# Binder variants against UPF0178 protein Hhal_1913

Target, UPF0178 protein Hhal_1913: MRIWVDADACPGAIKEILFRAAQRTGVELTLVANHPIRVPPSPVIRSVQVAAGFDVADHEIVRRVAAGDLVITGDIPLAAEVIEAGAQALNPRGERYTPETIRERLNMRDFMDTLRASGVDTGGSAALSQRDRQAFANELDRILARRPSQG

Starting minibinder: MTRDERILLRGRRLLASSRALIERFRRTGSVNGEALRNLEEEREQFLRAYLKLRAMVERKERARRQ

Predicted starting complex, target first:
Amino acid sequence: MRIWVDADACPGAIKEILFRAAQRTGVELTLVANHPIRVPPSPVIRSVQVAAGFDVADHEIVRRVAAGDLVITGDIPLAAEVIEAGAQALNPRGERYTPETIRERLNMRDFMDTLRASGVDTGGSAALSQRDRQAFANELDRILARRPSQG
Amino acid sequence: MTRDERILLRGRRLLASSRALIERFRRTGSVNGEALRNLEEEREQFLRAYLKLRAMVERKERARRQ
């Protein structure tokens, strides 16, 4: 299992949880972004910088991901693609996406975009709460504990 | 049916289908509590945005009739 992070939209608190988990478990962690990301010195933690552009980081993750990998993303279209490739997808709020629900999630996201284009103020995303951080850490720990080669 | 009416109908259908999905997950336990709470929160945000759209459409229709 390797962990891929869609890091352009990943909150710093979630990155810190991921850094500690990778250092604790030895699972490879790669952050992908269109800008430089500082990572702690570690043989298993690295960053990959991609060109700026719409969805370039997402396409790079999809290209590299293998079955059994874990992808950290809040982007529903990316989550759908990596699930199709046999990976797991976990959002920064601790929800693990499923093949069963991903179509409904895509439909809701597409409709929210339609509302924004029609001038509806949909509000901003709620700030990442302490509950969200704890939910993410708990679900990450469950996923890592169930991997075939626990470290 | 007008474009606005089609958008509102699509929104109502999504509200109904997402409610049905949430109720199935509660009944079966097929997702964990954190994932279910996040899905419920996202649906609540969607509902609020839908109601804003409905209010905007109603104001537009009143303005056209006056």
């Amino acid at each position: 299992m390797r962990i891929w992070v869609d890091a352009d939209a990943c909150p710093g608190a979630i990155k810190e949880i991921l850094f500690r988990a990778a250092q604790r478990t030895g699972v490879e962690l790669t952050l992908v972004a269109n800008h430089p990301i500082r990572v702690p010195p570690s043989p298993v933690i690295r960053s990959v910088q991609v060109a700026a552009g719409f969805d370039v980081a997402d396409h790079e993750i999809v290209r590299r991901v293998a079955a059994g990998d874990l992808v950290i993303t809040g982007d529903i279209p990316l989550a759908a693609e990596v699930i199709e490739a046999g990976a797991q997808a976990l959002n920064p709020r601790g929800e693990r996406y499923t093949p069963e629900t991903i179509r409904e999630r895509l439909n809701m996201r597409d409709f929210m975009d339609t509302l924004r284009a029609s001038g509806v103020d949909t509000g901003g995303s709620a700030a990442l709460s302490q509950r969200d951080r704890q939910a993410f850490a708990n679900e990450l720990d469950r996923i890592l504990a169930r991997r075939p080669s626990q470290g | 049916m007008t474009r606005d009416e089609r958008i509102l109908l699509r929104g109502r259908r999504l509200l109904a289908s997402s409610r049905a999905l949430i109720e199935r997950f509660r009944r079966t336990g097929s997702v964990n509590g954190e994932a279910l709470r996040n899905l419920e929160e996202e649906r609540e945000q969607f509902l609020r945005a839908y109601l804003k759209l409905r209010a905007m459409v109603e104001r537009k229709e009143r303005a056209r009739r006056q």

All structures and outcomes described here are computed predictions, and none has been tested by experiment.

## E42T

E42T is predicted to be binding-neutral. Binder E42, in helix 2, forms a salt bridge with target R105 but also lies near the like charge of target E95. Threonine replaces both interactions with a hydrogen bond to R105, so the lost attraction and the relieved repulsion may cancel. The starting design remains the reference, the best design so far, on which each candidate is built and against which it is judged.

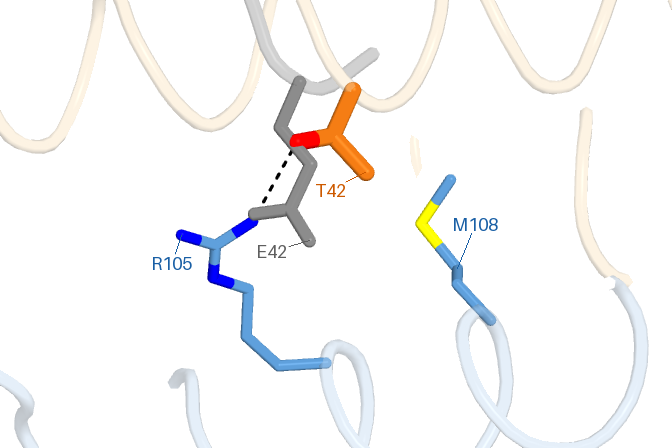
Binder E42T beside target R105 and M108, with the old side chain in gray, the new one in orange and target residues in blue. These views use one predicted model apiece and draw its polar contacts as dashes; the text follows the consensus of the predictions, so the two can differ.

## E41Y

The thing to know about E41Y is that it leaves the modelled interaction with the target essentially alone. Neither glutamate nor tyrosine makes a lasting target contact from this helix 2 position. The neighboring binder E42 loses its salt bridge with target R105, at no evident net cost. The change is not kept.

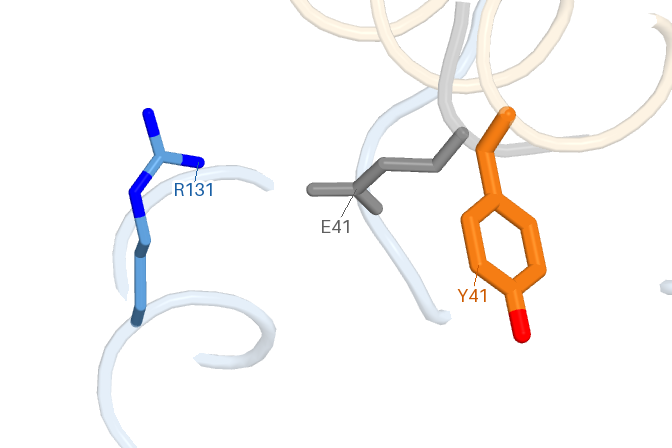
Binder E41Y, shown with target R131.

## L53F

Once L53F is introduced, the design is predicted to bind more tightly. In helix 2, leucine rests against target L115 and V120. Phenylalanine keeps both contacts and also reaches target S118, suggesting that the larger ring covers this mostly nonpolar patch more fully. Elsewhere, binder I7 gains packing against target T114, as does binder E42 against target R105. This candidate becomes the reference.

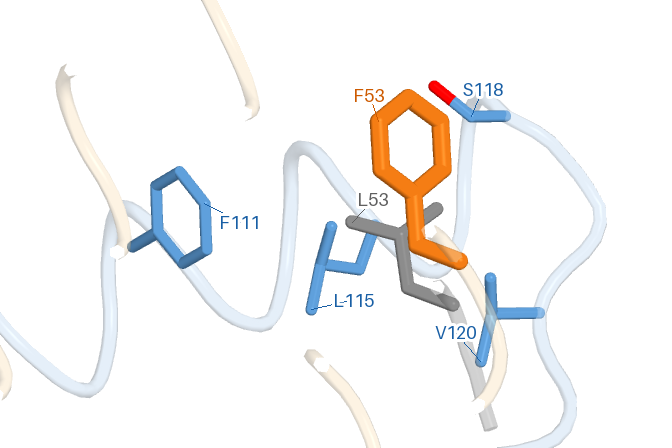
Binder L53F with target F111, L115, S118 and V120.

## R24N

The R24N candidate is a far worse predicted binder than the reference. Binder R24, in helix 1, forms a salt bridge with target E100, whereas with asparagine the binder cannot be placed reliably on the target. The shorter, neutral side chain cannot supply that charge pair, which may help anchor the helix. R24 stays.

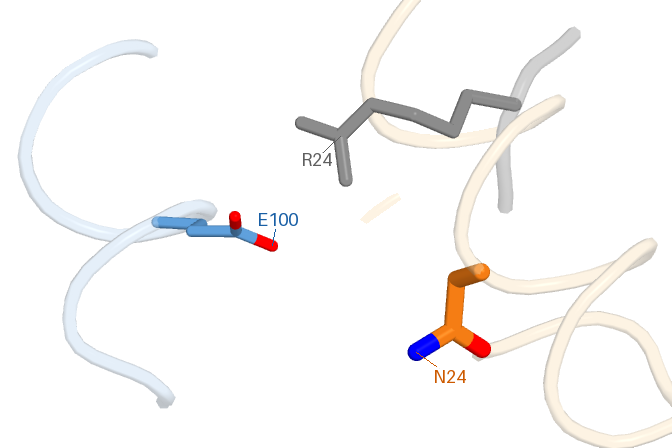
Binder R24N near target E100, with the variant superimposed on the reference pose.

## E34A

E34A is a predicted gain for binding. Early in helix 2, the glutamate lies against target G94, E95 and A135, while alanine touches only G94. Binder F46 also loses contact with target M108. A plausible reason for the gain despite these losses is that a small, neutral residue fits more comfortably beside the target loop bearing the acidic E95. The reference is now L53F+E34A.

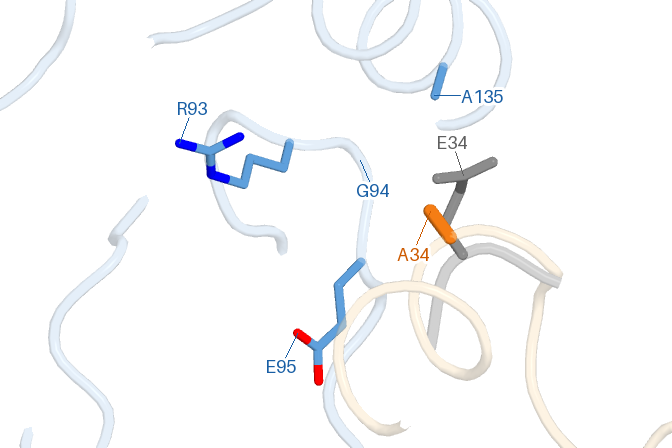
Binder E34A with target R93, G94, E95 and A135.

## A34K

The main point about A34K is that it greatly weakens the computed interaction. Lysine extends the contact from target G94 to R93 and E95 and adds a salt bridge with target D132. However, binder N32 loses its hydrogen bond to the backbone of target R96, and binder R37 no longer rests on target R131. A long side chain here seems to unsettle its neighbors at a cost the new bridge cannot repay. A34 is retained.

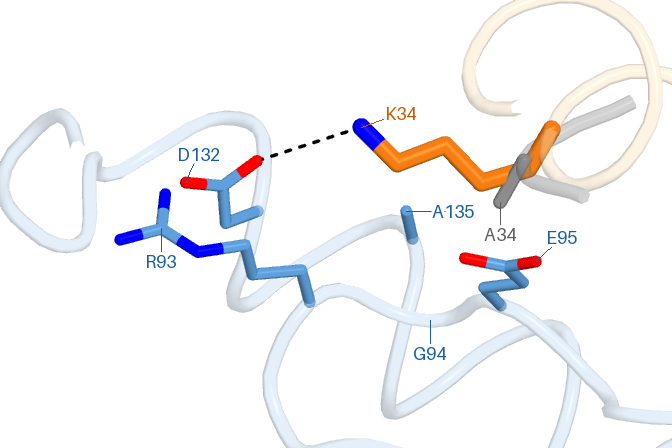
Binder A34K with target R93, G94, E95, D132 and A135.

## N38K

With N38K in place, the design is expected to bind much more weakly. Binder N38, in helix 2, sits against target E95 and hydrogen-bonds to it. Lysine still touches E95 but gives up the hydrogen bond and presses its positive charge close to target R105, which probably explains the loss. Target M108 also gains contact with binder F46 and loses it with binder E42. The reference keeps N38.

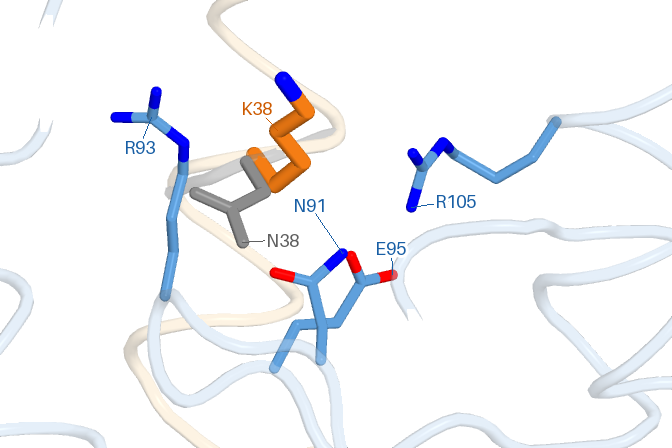
Binder N38K with target N91, R93, E95 and R105.

## L14Y

The L14Y candidate is modelled as a far worse binder than the reference. From helix 1, leucine nestles against target N107, M108 and F111, but tyrosine contacts only F111. The rigid, hydroxyl-bearing ring may be unable to settle into the space that leucine occupies on the target helix. The change is dropped.

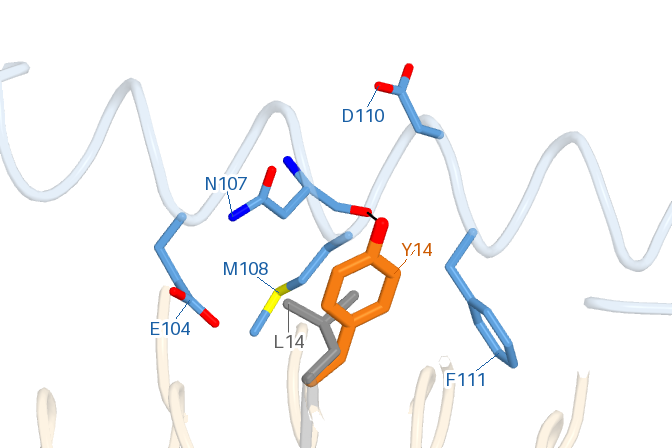
Binder L14Y with target E104, N107, M108, D110 and F111.

## R43M

R43M is a large loss for predicted binding. Binder R43, in helix 2, only grazes target M108, yet the methionine candidate has no dependable bound arrangement. So slight a contact does not explain the result. R43 remains in the reference.

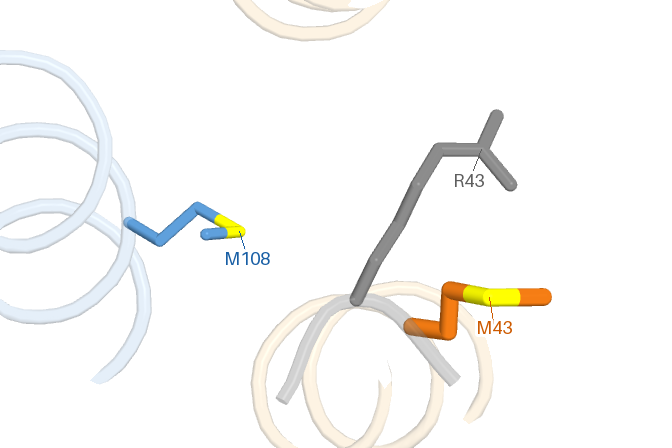
Binder R43M near target M108, with the variant superimposed on the reference pose.

## K52L

The point to note about K52L is that it leaves the predicted interaction about as strong as before. Binder K52, in helix 2, lies against target V120 and hydrogen-bonds to the backbone of target D121. Leucine keeps only the V120 contact. The hydrogen bond may be worth little, or nonpolar packing may make up for it. The reference is unchanged.

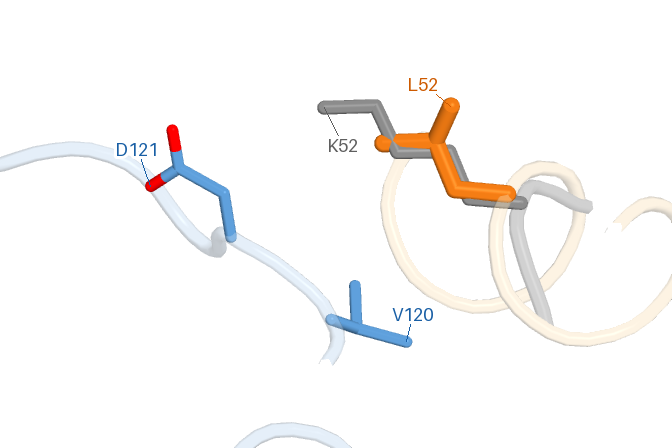
Binder K52L with target V120 and D121.

## L21V

Once L21V is introduced, the design becomes a much weaker predicted binder. Leucine reaches from helix 1 to target E104, whereas the valine candidate's position on the target is too uncertain to assign contacts. Valine is shorter and branches next to the backbone, so it may lack the reach needed here or destabilize this stretch of helix. L21 stays.

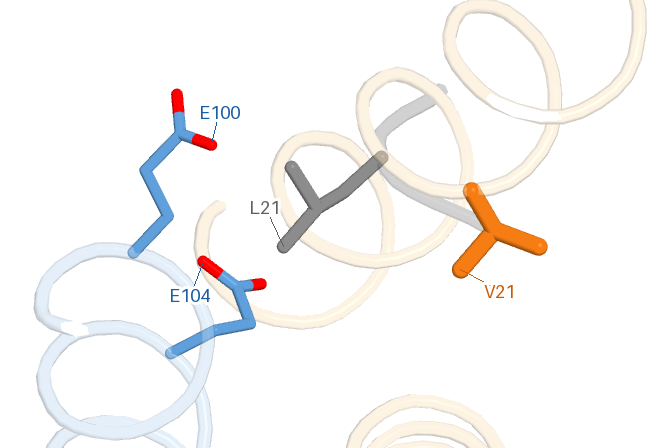
Binder L21V near target E100 and E104, with the variant superimposed on the reference pose.

## F53V

The F53V candidate is predicted to bind far worse than the reference. Phenylalanine spans target L115, S118 and V120, while valine reaches only L115. Binder I7 also loses contact with target T114, and binder L14 with target M108. The order at position 53, phenylalanine ahead of both leucine and valine, suggests that this patch rewards nonpolar bulk. F53 is retained.

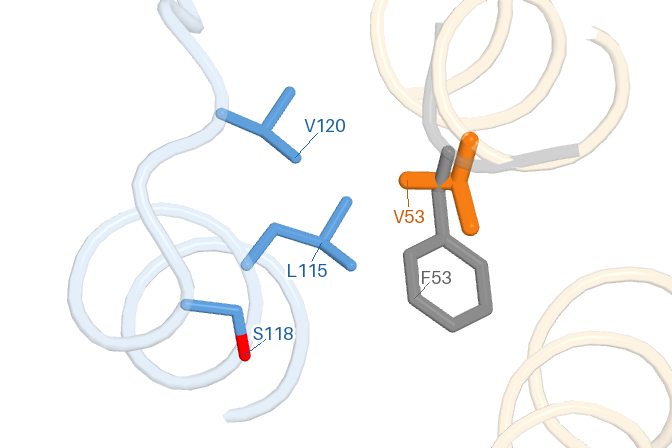
Binder F53V with target L115, S118 and V120.

## L21F

L21F is computed to be binding-neutral. Where leucine touches target E104, phenylalanine also covers target E100 and T101. In exchange, binder S17 loses its hydrogen bond to E104, and binder S18 loses both a backbone hydrogen bond and its packing with that residue. The broader contact appears to offset these losses and no more. The change is not carried forward.

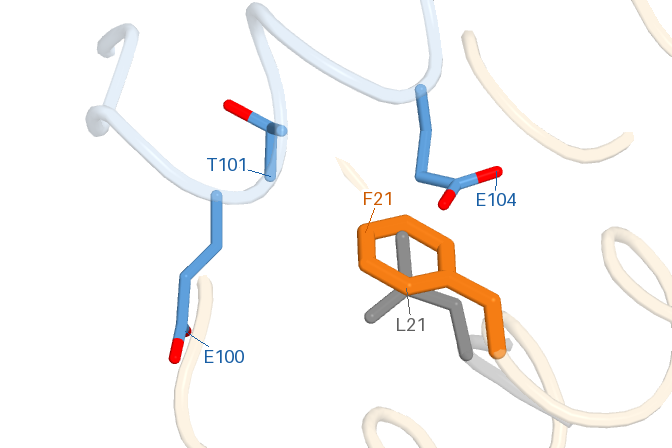
Binder L21F with target E100, T101 and E104.

## R37D

The thing to know about R37D is that it weakens the modelled interaction with the target. Binder R37, in helix 2, lies against target R131 despite their like charges. Aspartate trades that packing for a salt bridge with R131. Contact from the long arginine may be worth more than a charge pair that must compete with water. The reference keeps R37.

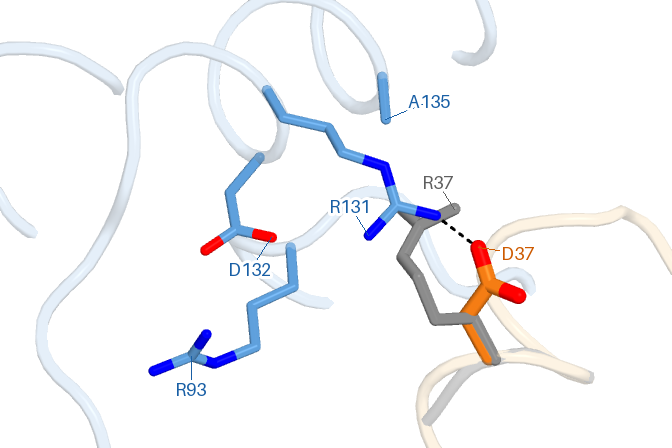
Binder R37D with target R93, R131, D132 and A135.

## F46L

With F46L in place, predicted binding is neither tighter nor weaker. Binder F46, in helix 2, contacts target F111 and M112, and leucine adds target M108 to these. Binder S18 also gains contact with M108, but binder N32 loses its hydrogen bond to the backbone of target R96. These effects may balance, and the reference stands.

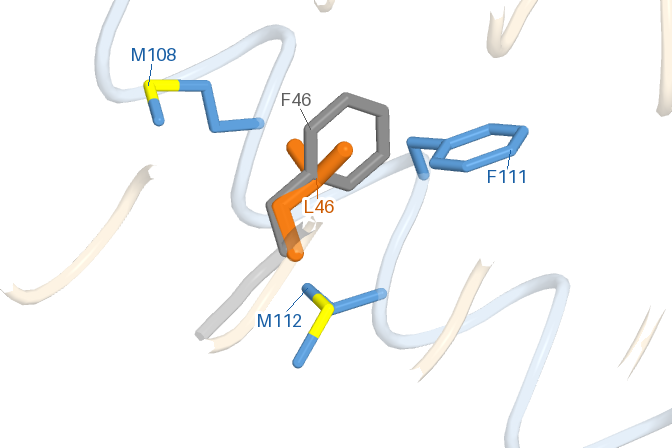
Binder F46L with target M108, F111 and M112.

## F46V

The F46V candidate is a better predicted binder than the reference. Valine keeps the contacts with target F111 and M112 and adds M108, while binder L39 gains packing against target R105. Leucine at position 46 touches the same residues without benefit, so reaching M108 cannot be the whole explanation. The more compact valine may let helix 2 seat better, and unlike leucine it preserves the hydrogen bond from binder N32 to target R96. The change is kept.

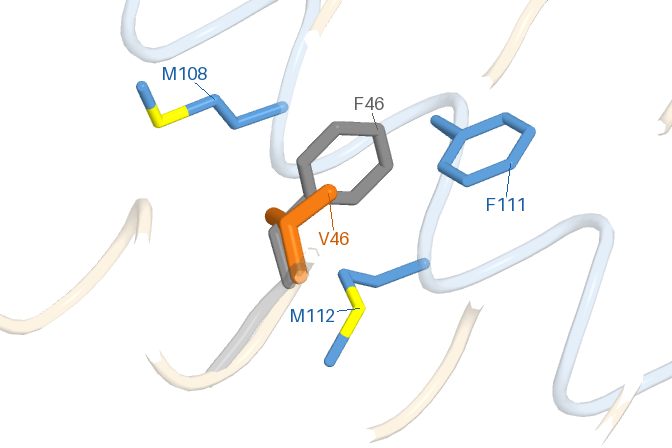
Binder F46V with target M108, F111 and M112.

## L53F+E34A+F46V

The best design overall is L53F+E34A+F46V. It is predicted to bind far better than the starting design, with a confidently modelled interface.

Final sequence: MTRDERILLRGRRLLASSRALIERFRRTGSVNGAALRNLEEEREQVLRAYLKFRAMVERKERARRQ

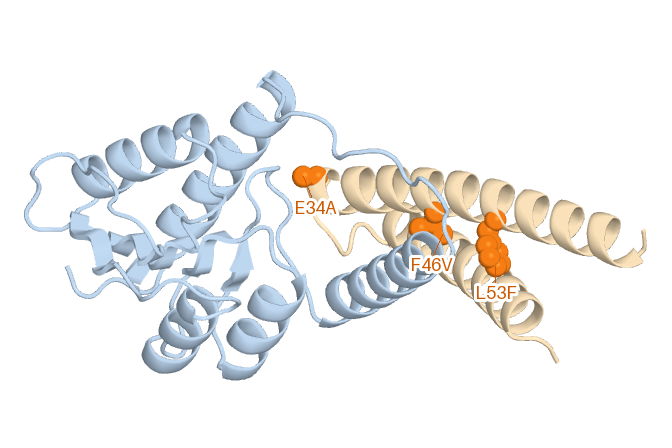
The whole final complex, with the target in pale blue, the binder in pale orange and the side chains changed by L53F+E34A+F46V as orange spheres.

The predictions favor a binder that covers target M108, F111, M112, L115 and V120 with nonpolar side chains sized to each site. Among the residues tried, that means a large phenylalanine at binder position 53, a compact valine at 46 and leucine rather than tyrosine at 14. Beside target E104, binder position 21 accepts leucine or phenylalanine.

Around this core, the predictions favor binder R24 paired with target E100, binder N38 hydrogen-bonded to target E95, and a small alanine at binder position 34 against target G94. Arginine is also preferred at binder positions 37 and 43, although the contacts do not account for the latter. Binder positions 41, 42 and 52 each tolerate the one change tried.

The changes to avoid, according to the predictions, are valine at binder positions 21 and 53, lysine at 34 and 38, tyrosine at 14, and the replacements tried for R24, R37 and R43. A new salt bridge is not enough by itself: A34K and R37D each add one while giving up existing contacts, and both weaken predicted binding.